# Side-chain replacements in a minibinder against a Mut7-C RNase domain protein

## The target and its site

The target was a Mut7-C RNase domain-containing protein from a Candidatus Lokiarchaeota archaeon, and the sequence used may represent one domain of it.

Target sequence: MKFLTDEMEGNLTSWLRFLGYDTKYAKDFEVKFGTPVEDDILIEQCFLEYRILITRDREMANRYRKKFLLLLSNNPEFYNGFEIESDEIITPLILLDTDDFVQSMAVLHHKFKIRLDYIPELARCSACNFTIKKVKDKSVFLEKIPEGVYQNNQDFWVCENNSCGKLYWIGGHFEDIYHKLDEVKKAIEESYN

The site comprised a largely helical stretch from R58 to N80, a loop from S86 to P92, and the strand residue L93. A 63-residue minibinder contacted it through two helices.

Starting binder sequence: HPLSPTEQEERNRLIERSFELGHKAAKTINKLRRDYPPDDPEAQEEIRINEQIIKDMVAAVNQ

Modelled complex:
Amino acid sequence: MKFLTDEMEGNLTSWLRFLGYDTKYAKDFEVKFGTPVEDDILIEQCFLEYRILITRDREMANRYRKKFLLLLSNNPEFYNGFEIESDEIITPLILLDTDDFVQSMAVLHHKFKIRLDYIPELARCSACNFTIKKVKDKSVFLEKIPEGVYQNNQDFWVCENNSCGKLYWIGGHFEDIYHKLDEVKKAIEESYN
Amino acid sequence: HPLSPTEQEERNRLIERSFELGHKAAKTINKLRRDYPPDDPEAQEEIRINEQIIKDMVAAVNQ
């Protein structure tokens, strides 16, 4: 299950990547397509790669629906590329009516059953969407890690993108991740009541 | 001539509804093609009806 987020969803992008979802961010396309990237280009990328669009922009959502409908008129099987397993009609589009993280994650979980458990081995780099790998020898990164973090942590992960190289460890972003995901789980439990 | 807020909301609902109906018709076509031989006349007539539904929905959102 893959996502594309519009330029307003930078925080949500980082979290989907941490949860292990391949998530392209609108601003990441600026290198190729210029600044700003037009909505129609982003929508085309969704259809080329079968990405679920996440946006708060109703006009963008309407363009997505119109273009998708035209694609279905030419090829009714086009939807199957999204690999969404459901007997219900599930549109690969989310129009959010909030900028609240907890509410947005609850919508994603209700519609697409996204995983809410953080597994470091599945995570993607929050900055660039590449996979991360566990570091075998942390001393290679001695100059890049604050001394207290280096001494107090045995396990590190590094982005596999040679141009990025971002490092991750427990007690950095990971503690905030667990706490924030617990808030989302509680919000979902309350919506069933 | 720009739409009023009420006319814009009606347009938004039309686009959403047209997409839902066209998507449902597309799934019906896929099921019929999977479940029936290509020379079954009743299945082919139902496929044709649903293909026309999708065309009508495309026309509705482009008016």
């Amino acid at each position: 299950m893959k996502f594309l987020t519009d330029e307003m969803e930078g925080n949500l992008t980082s979290w989907l990547r941490f949860l292990g979802y391949d998530t392209k961010y609108a601003k990441d396309f600026e290198v190729k397509f210029g600044t700003p990237v037009e909505d129609d280009i982003l929508i085309e990328q969704c259809f080329l790669e079968y990405r679920i669009l996440i946006t708060r922009d109703r006009e963008m959502a309407n363009r997505y629906r119109k273009k998708f409908l035209l694609l279905l008129s030419n090829n009714p099987e086009f939807y199957n590329g999204f690999e969404i397993e459901s007997d219900e009609i599930i549109t690969p589009l989310i129009l959010l009516d909030t900028d609240d993280f907890v509410q947005s994650m609850a919508v994603l979980h209700h519609k697409f059953k996204i995983r809410l458990d953080y597994i470091p081995e599945l995570a993607r780099c929050s900055a660039c969407n590449f996979t991360i790998k566990k570091v075998k020898d942390k001393s290679v990164f001695l100059e890049k890690i604050p001394e207290g973090v280096y001494q107090n942590n045995q396990d590190f992960w590094v982005c596999e993108n040679n141009s990025c190289g971002k490092l991750y460890w427990i007690g950095g972003h990971f503690e905030d991740i667990y706490h924030k995901l617990d808030e989302v789980k509680k919000a979902i439990e309350e919506s069933y009541n | 001539h720009p739409l009023s807020p009420t006319e814009q909301e009606e347009r938004n609902r039309l686009i959403e509804r047209s997409f839902e109906l066209g998507h449902k018709a597309a799934k019906t076509i896929n099921k019929l093609r999977r479940d029936y031989p290509p020379d079954d006349p009743e299945a082919q007539e139902e496929i044709r009806i649903n293909e026309q539904i999708i065309k009508d929905m495309v026309a509705a959102v482009n008016q």

All structures and binding effects here are computational estimates that would need to be confirmed by experiment. Each variant was made from, and compared with, the best design up to that point, termed the reference. Replacements always refer to the binder.

## Helix 1 opposite target P76 and R58

Our model suggested that N30L enhanced recognition of the target. The asparagine, in helix 1, had rested against target P76 and E77 and hydrogen-bonded to the P76 backbone. Leucine gave up that bond, but kept both neighbors and also reached target Y79 and I89. Elsewhere, binder E9 formed a salt bridge with target R58, and binder I15 left target R65. The wider nonpolar contact may have outweighed the lost bond, and this variant became the reference.

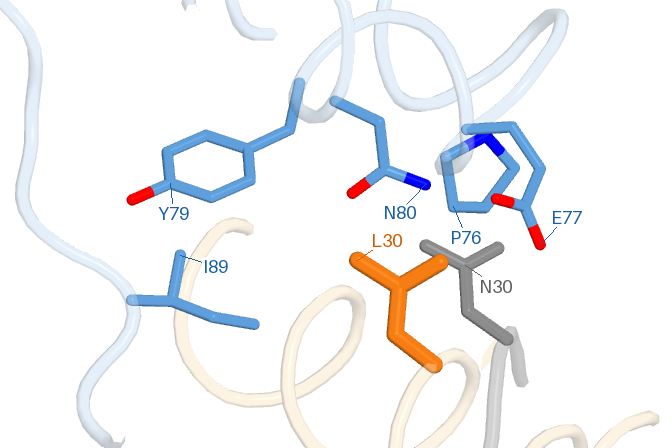
N30L near target P76, E77, Y79, N80 and I89, with the old side chain in gray, the new one in orange and target residues in blue. These views use one predicted model apiece and draw its polar contacts as dashes; the text follows the consensus of the predictions, so the two can differ.

N12D was likely a setback for binding. Like the asparagine, aspartate touched target R58 and hydrogen-bonded to target N62, and it added a salt bridge to R58. However, binder E9 lost its own bridge to that arginine. The acidic residues may have competed for the same partner, so that the new charge incurred a desolvation cost for little return.

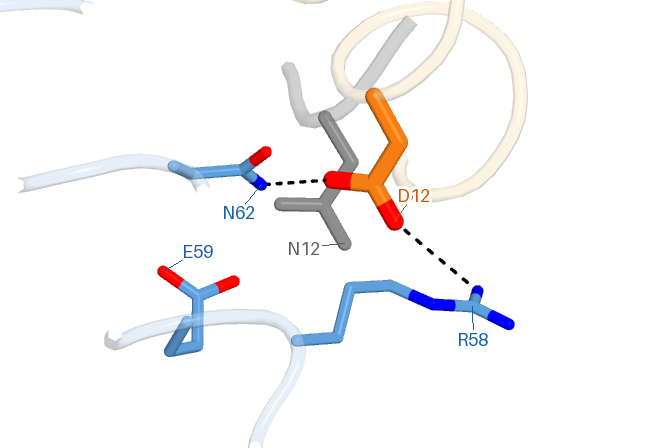
N12D near target R58, E59 and N62.

The L30I variant was scored, and the predicted effect was strongly detrimental. Isoleucine retained target P76 and E77 but no longer reached Y79 or I89. It is as hydrophobic as leucine but branches next to the backbone, which suggested that side-chain shape mattered here. The lost contacts alone did not readily explain so large a decline.

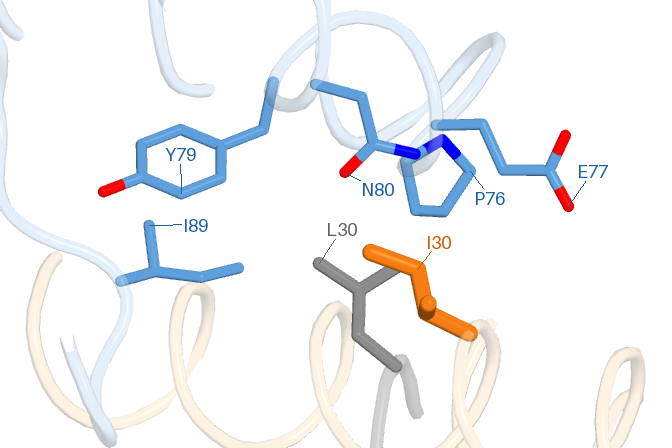
L30I near target P76, E77, Y79, N80 and I89.

## Helix 1 along the target's L69 to E77 stretch

Under G22N, modelled binding to the target was far worse. The glycine had only grazed target L69, and with asparagine the binder could not be placed reliably. No new contacts could therefore be assessed. Glycine may have allowed a close approach that left no room for a larger, polar side chain.

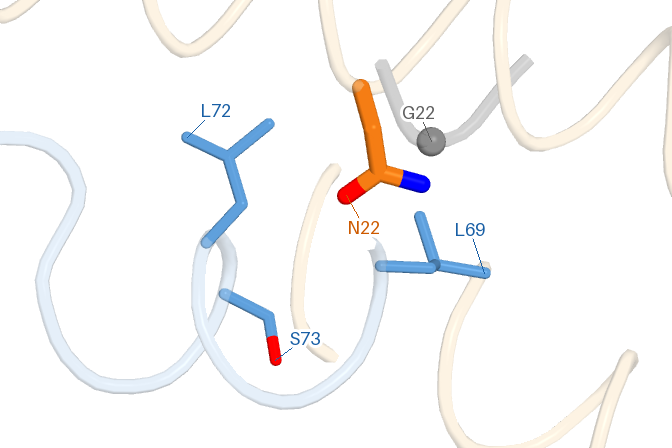
G22N near target L69, L72 and S73.

Introduced into the reference, R33L produced a large loss in predicted binding. The arginine had formed a salt bridge with target E77, which leucine cannot do, and the variant gave no dependable binding geometry. The charge pair may have helped to locate this end of helix 1.

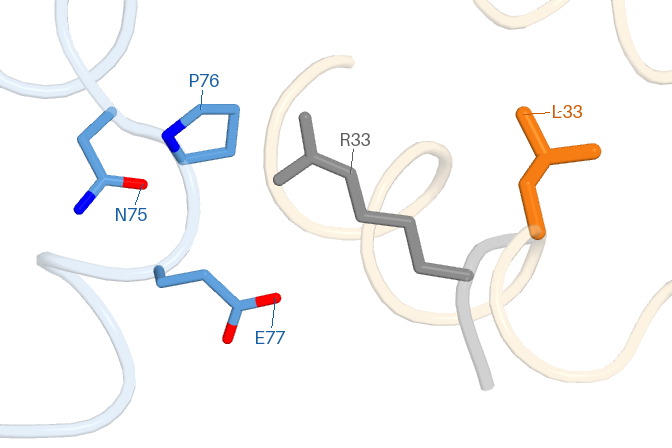
R33L laid onto the earlier design's pose, near target N75, P76 and E77.

Our model suggested that R33M severely hindered recognition of the target. Methionine lay against target P76 instead of pairing with E77, and the binder shifted. Binder F19 and H23 made new contacts, but the E9 bridge to target R58 and the N12 hydrogen bond to target N62 disappeared. Since neither nonpolar residue could stand in for arginine, its positive charge was probably important.

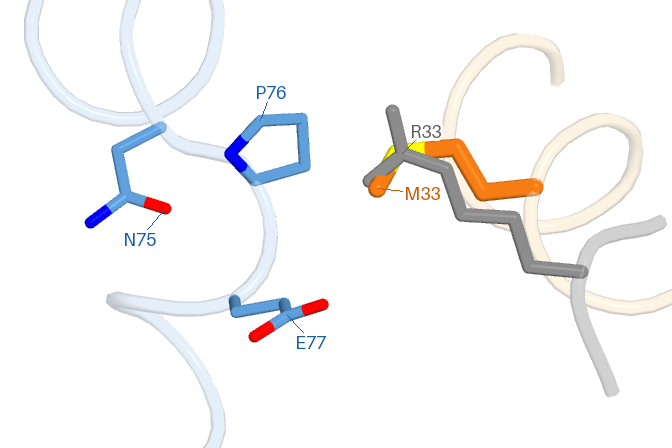
R33M near target N75, P76 and E77.

L30Y was likely a step backward for binding. Tyrosine kept target P76 and I89 and hydrogen-bonded to target N80, but lost the leucine's contacts with E77 and Y79. The binder shifted much as it had with R33M, again breaking the polar links to target R58 and N62. The ring may have been too bulky to fit without displacing the helix.

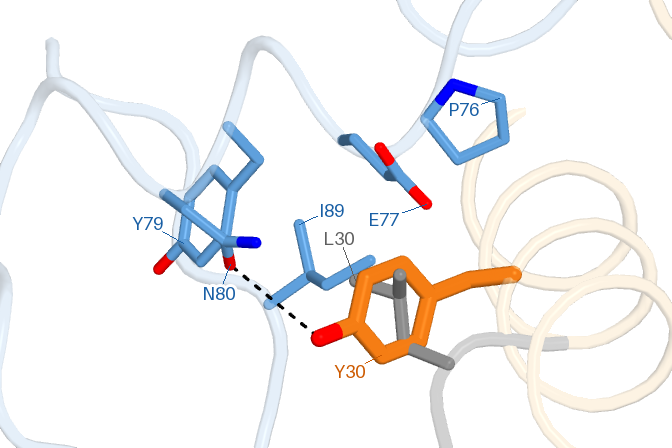
L30Y near target P76, E77, Y79, N80 and I89.

## Helix 2 and the middle of helix 1

Scoring of the N62Y variant returned a beneficial prediction. Binder N62, at the end of helix 2, had made no persistent contact with the target. Tyrosine lay against target K66 and L70 and hydrogen-bonded to the K66 backbone, although neighboring binder V61 lost touch with target L69. An aromatic ring can cover the aliphatic part of a lysine while its hydroxyl serves a polar partner, which probably made this idle position useful. The replacement was carried forward alongside N30L.

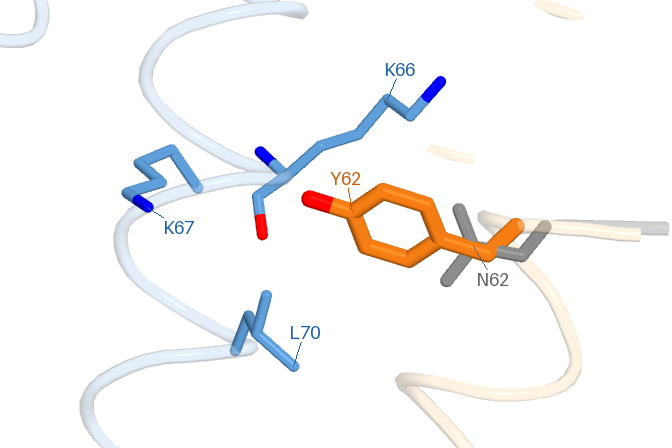
N62Y near target K66, K67 and L70.

Under H23I, computed binding to the target was better. The histidine had contacted target I89 and T91, with a hydrogen bond to T91. Isoleucine lost the bond, kept both contacts and added target F68 and Y79. Binder F19 also gained target Y64 and L93, and binder I15 regained target R65, while binder E9 and E16 lost their salt bridges to target R58. A closer fit to this mostly hydrophobic patch apparently outweighed the polar losses, and the variant became the reference.

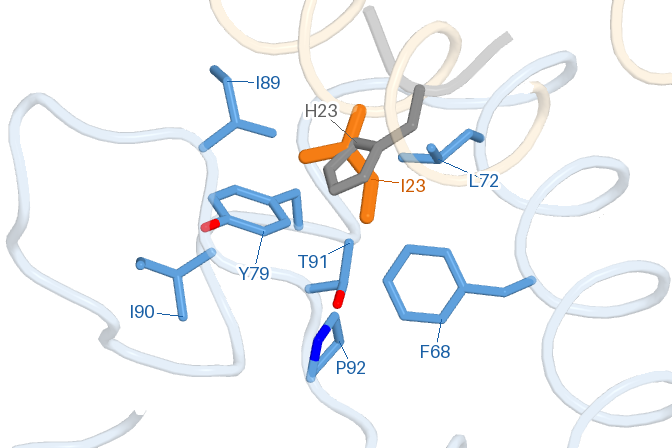
H23I near target F68, L72, Y79, I89, T91 and neighboring loop residues.

Introduced into the reference, K27M produced essentially no net change in predicted binding. The lysine had lain against target Y79 and hydrogen-bonded to the backbone of target S86 and E88. Methionine kept Y79 and exchanged those bonds for contact with target I89, which binder I23 in turn lost. The polar and nonpolar arrangements appeared comparable, and lysine was retained.

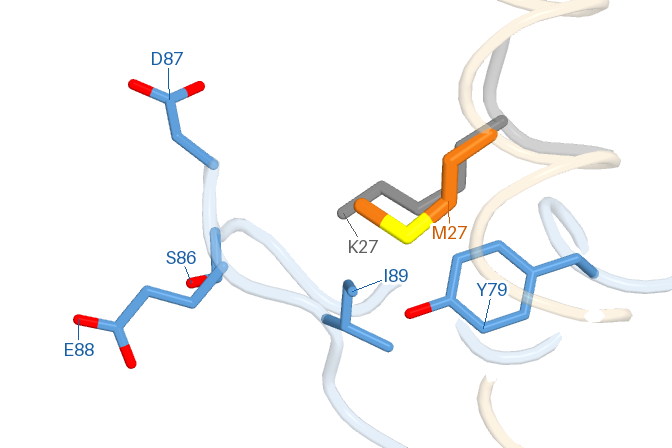
K27M near target Y79 and the loop from S86 to I89.

Our model suggested that I54Y hindered recognition of the target. At this helix 2 position, tyrosine touched the same target residues as isoleucine, L72 and S73. Some contacts appeared elsewhere, but binder K27 lost its bond to the target E88 backbone and binder I29 left target P76. The larger ring may have disturbed the seating of helix 1 without finding new partners of its own.

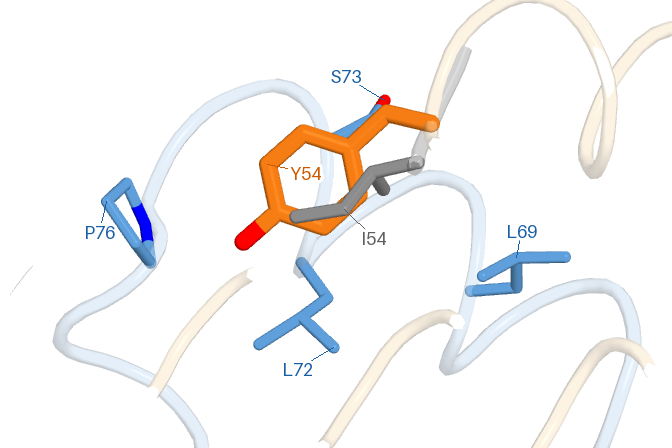
I54Y near target L69, L72, S73 and P76.

F19Y was likely a wash for binding. Phenylalanine had contacted target Y64, R65, F68, T91 and L93, and tyrosine kept all but Y64. The added hydroxyl formed no hydrogen bond with the target and seemed merely to be tolerated. The reference was unchanged.

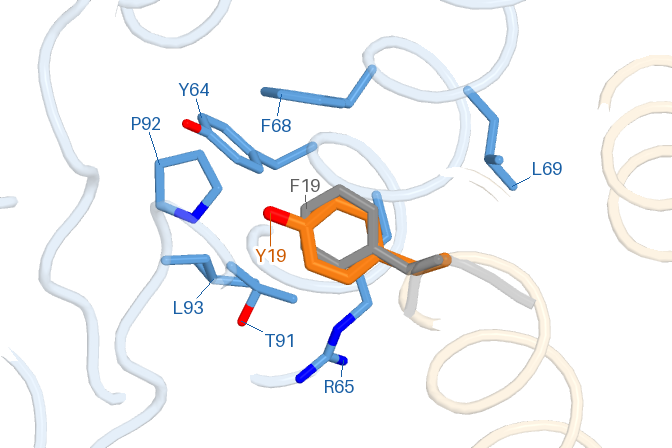
F19Y near target Y64, R65, F68, L69, T91 and L93.

The I23L variant was scored, and the predicted effect was detrimental. Leucine held target I89 and T91 but lost F68 and Y79. Binder F19 and I15 surrendered the contacts they had gained with H23I, and the returning salt bridges to target R58 did not compensate. The interface thus resembled its histidine form, suggesting that the benefit at position 23 depended on the shape of isoleucine and not simply its hydrophobicity.

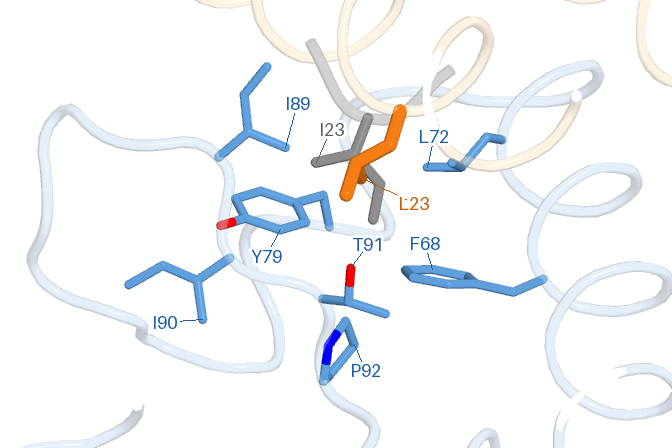
I23L near target F68, L72, Y79, I89, T91 and neighboring loop residues.

Under F19T, modelled binding to the target was largely unaffected. The smaller threonine retained target R65 and F68 but not Y64, T91 or L93. Binder E20 gained target I89, and binder I54 lost target L72. The contacts did not explain why removing the ring cost so little, but they cautioned against equating many neighbors with importance. Phenylalanine was kept.

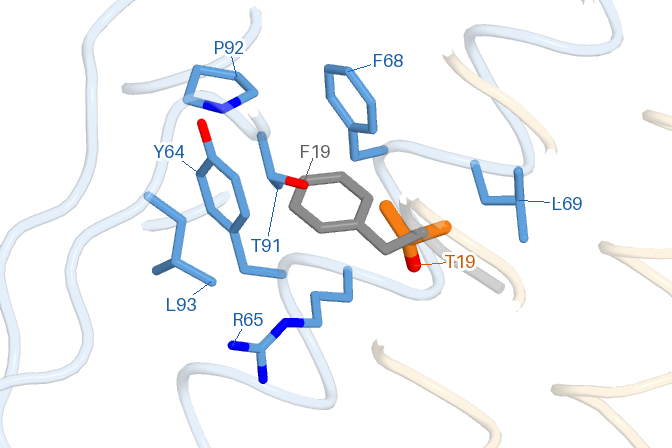
F19T near target Y64, R65, F68, L69, T91 and L93.

## The flanks of the site

Introduced into the reference, the reversion L30N produced no appreciable change in predicted binding. In this background, leucine touched only target P76 and E77, no longer reaching Y79 or I89. Asparagine kept those contacts and added hydrogen bonds to the P76 backbone and to target N80. The earlier advantage of leucine therefore seemed to depend on the rest of the interface, although it remained in the reference.

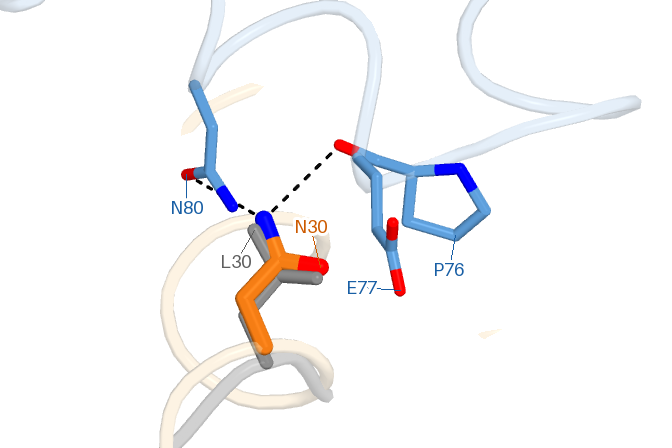
L30N near target P76, E77 and N80.

Our model suggested that N12H had little effect on recognition of the target. Histidine reproduced the asparagine's contact with target R58 and its hydrogen bond to target N62, and binder E9 regained its bridge to R58. Unlike aspartate, a largely neutral polar residue appeared interchangeable with asparagine here. It was not adopted.

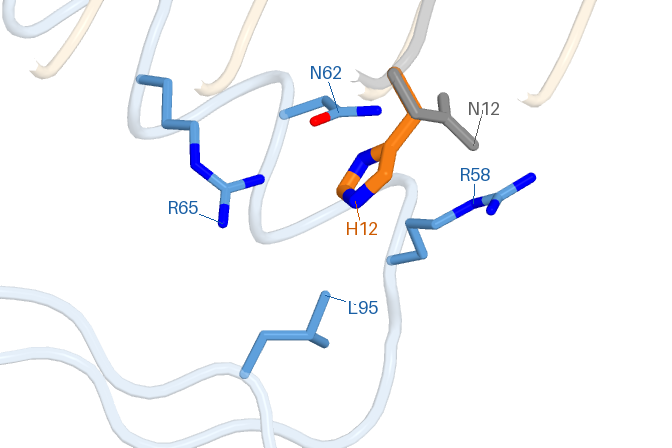
N12H near target R58, N62, R65 and L95.

E16F was likely neither a gain nor a loss for binding. The glutamate had rested against target R65, by then without a salt bridge, and phenylalanine only brushed that arginine. Neither side chain seemed to contribute much in this pose, and glutamate stayed.

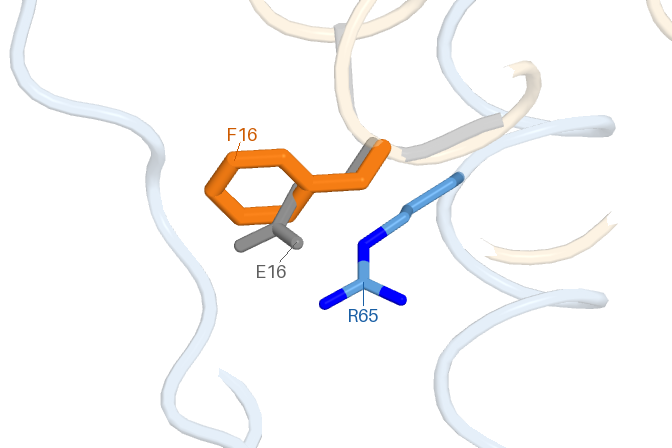
E16F near target R65.

## The complex and its interface requirements

The best design combined N30L, N62Y and H23I. It was predicted to bind far better than the starting design, with a confidently modelled interface.

Final binder sequence: HPLSPTEQEERNRLIERSFELGIKAAKTILKLRRDYPPDDPEAQEEIRINEQIIKDMVAAVYQ

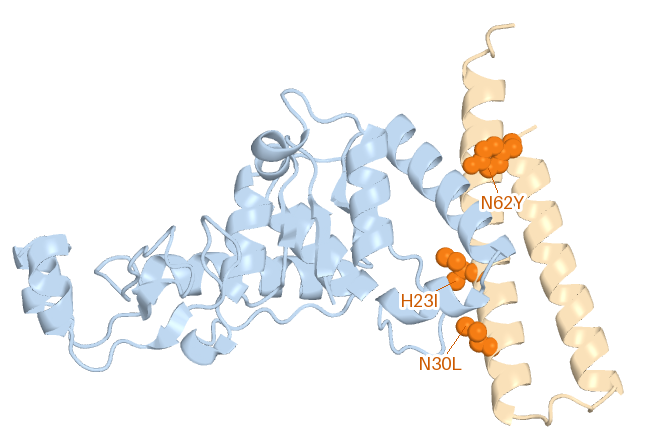
The whole final complex, with the target in pale blue, the binder in pale orange and side chains that differ from the start as orange spheres.

The predictions favored a shape-matched hydrophobic center with specific anchors around it. At binder position 23, isoleucine suited target F68, Y79, I89 and T91 better than histidine or leucine did. Tyrosine at position 62 extended helix 2's contact to target K66, while arginine at 33, opposite target E77, and glycine at 22, beside target L69, appeared important to preserve. Position 54 favored a compact aliphatic residue against target L72 and S73. Position 30, beside target P76, favored leucine initially and later accepted asparagine equally well. Positions 16, 19 and 27 tolerated the alternatives tested, and position 12 accepted neutral polar side chains.

The predictions argued against nonpolar residues at 33, asparagine at 22, isoleucine at 30, bulky tyrosine at 30 or 54, and aspartate at 12. Additional salt bridges to target R58 brought no consistent benefit and were not favored at the expense of the central hydrophobic fit.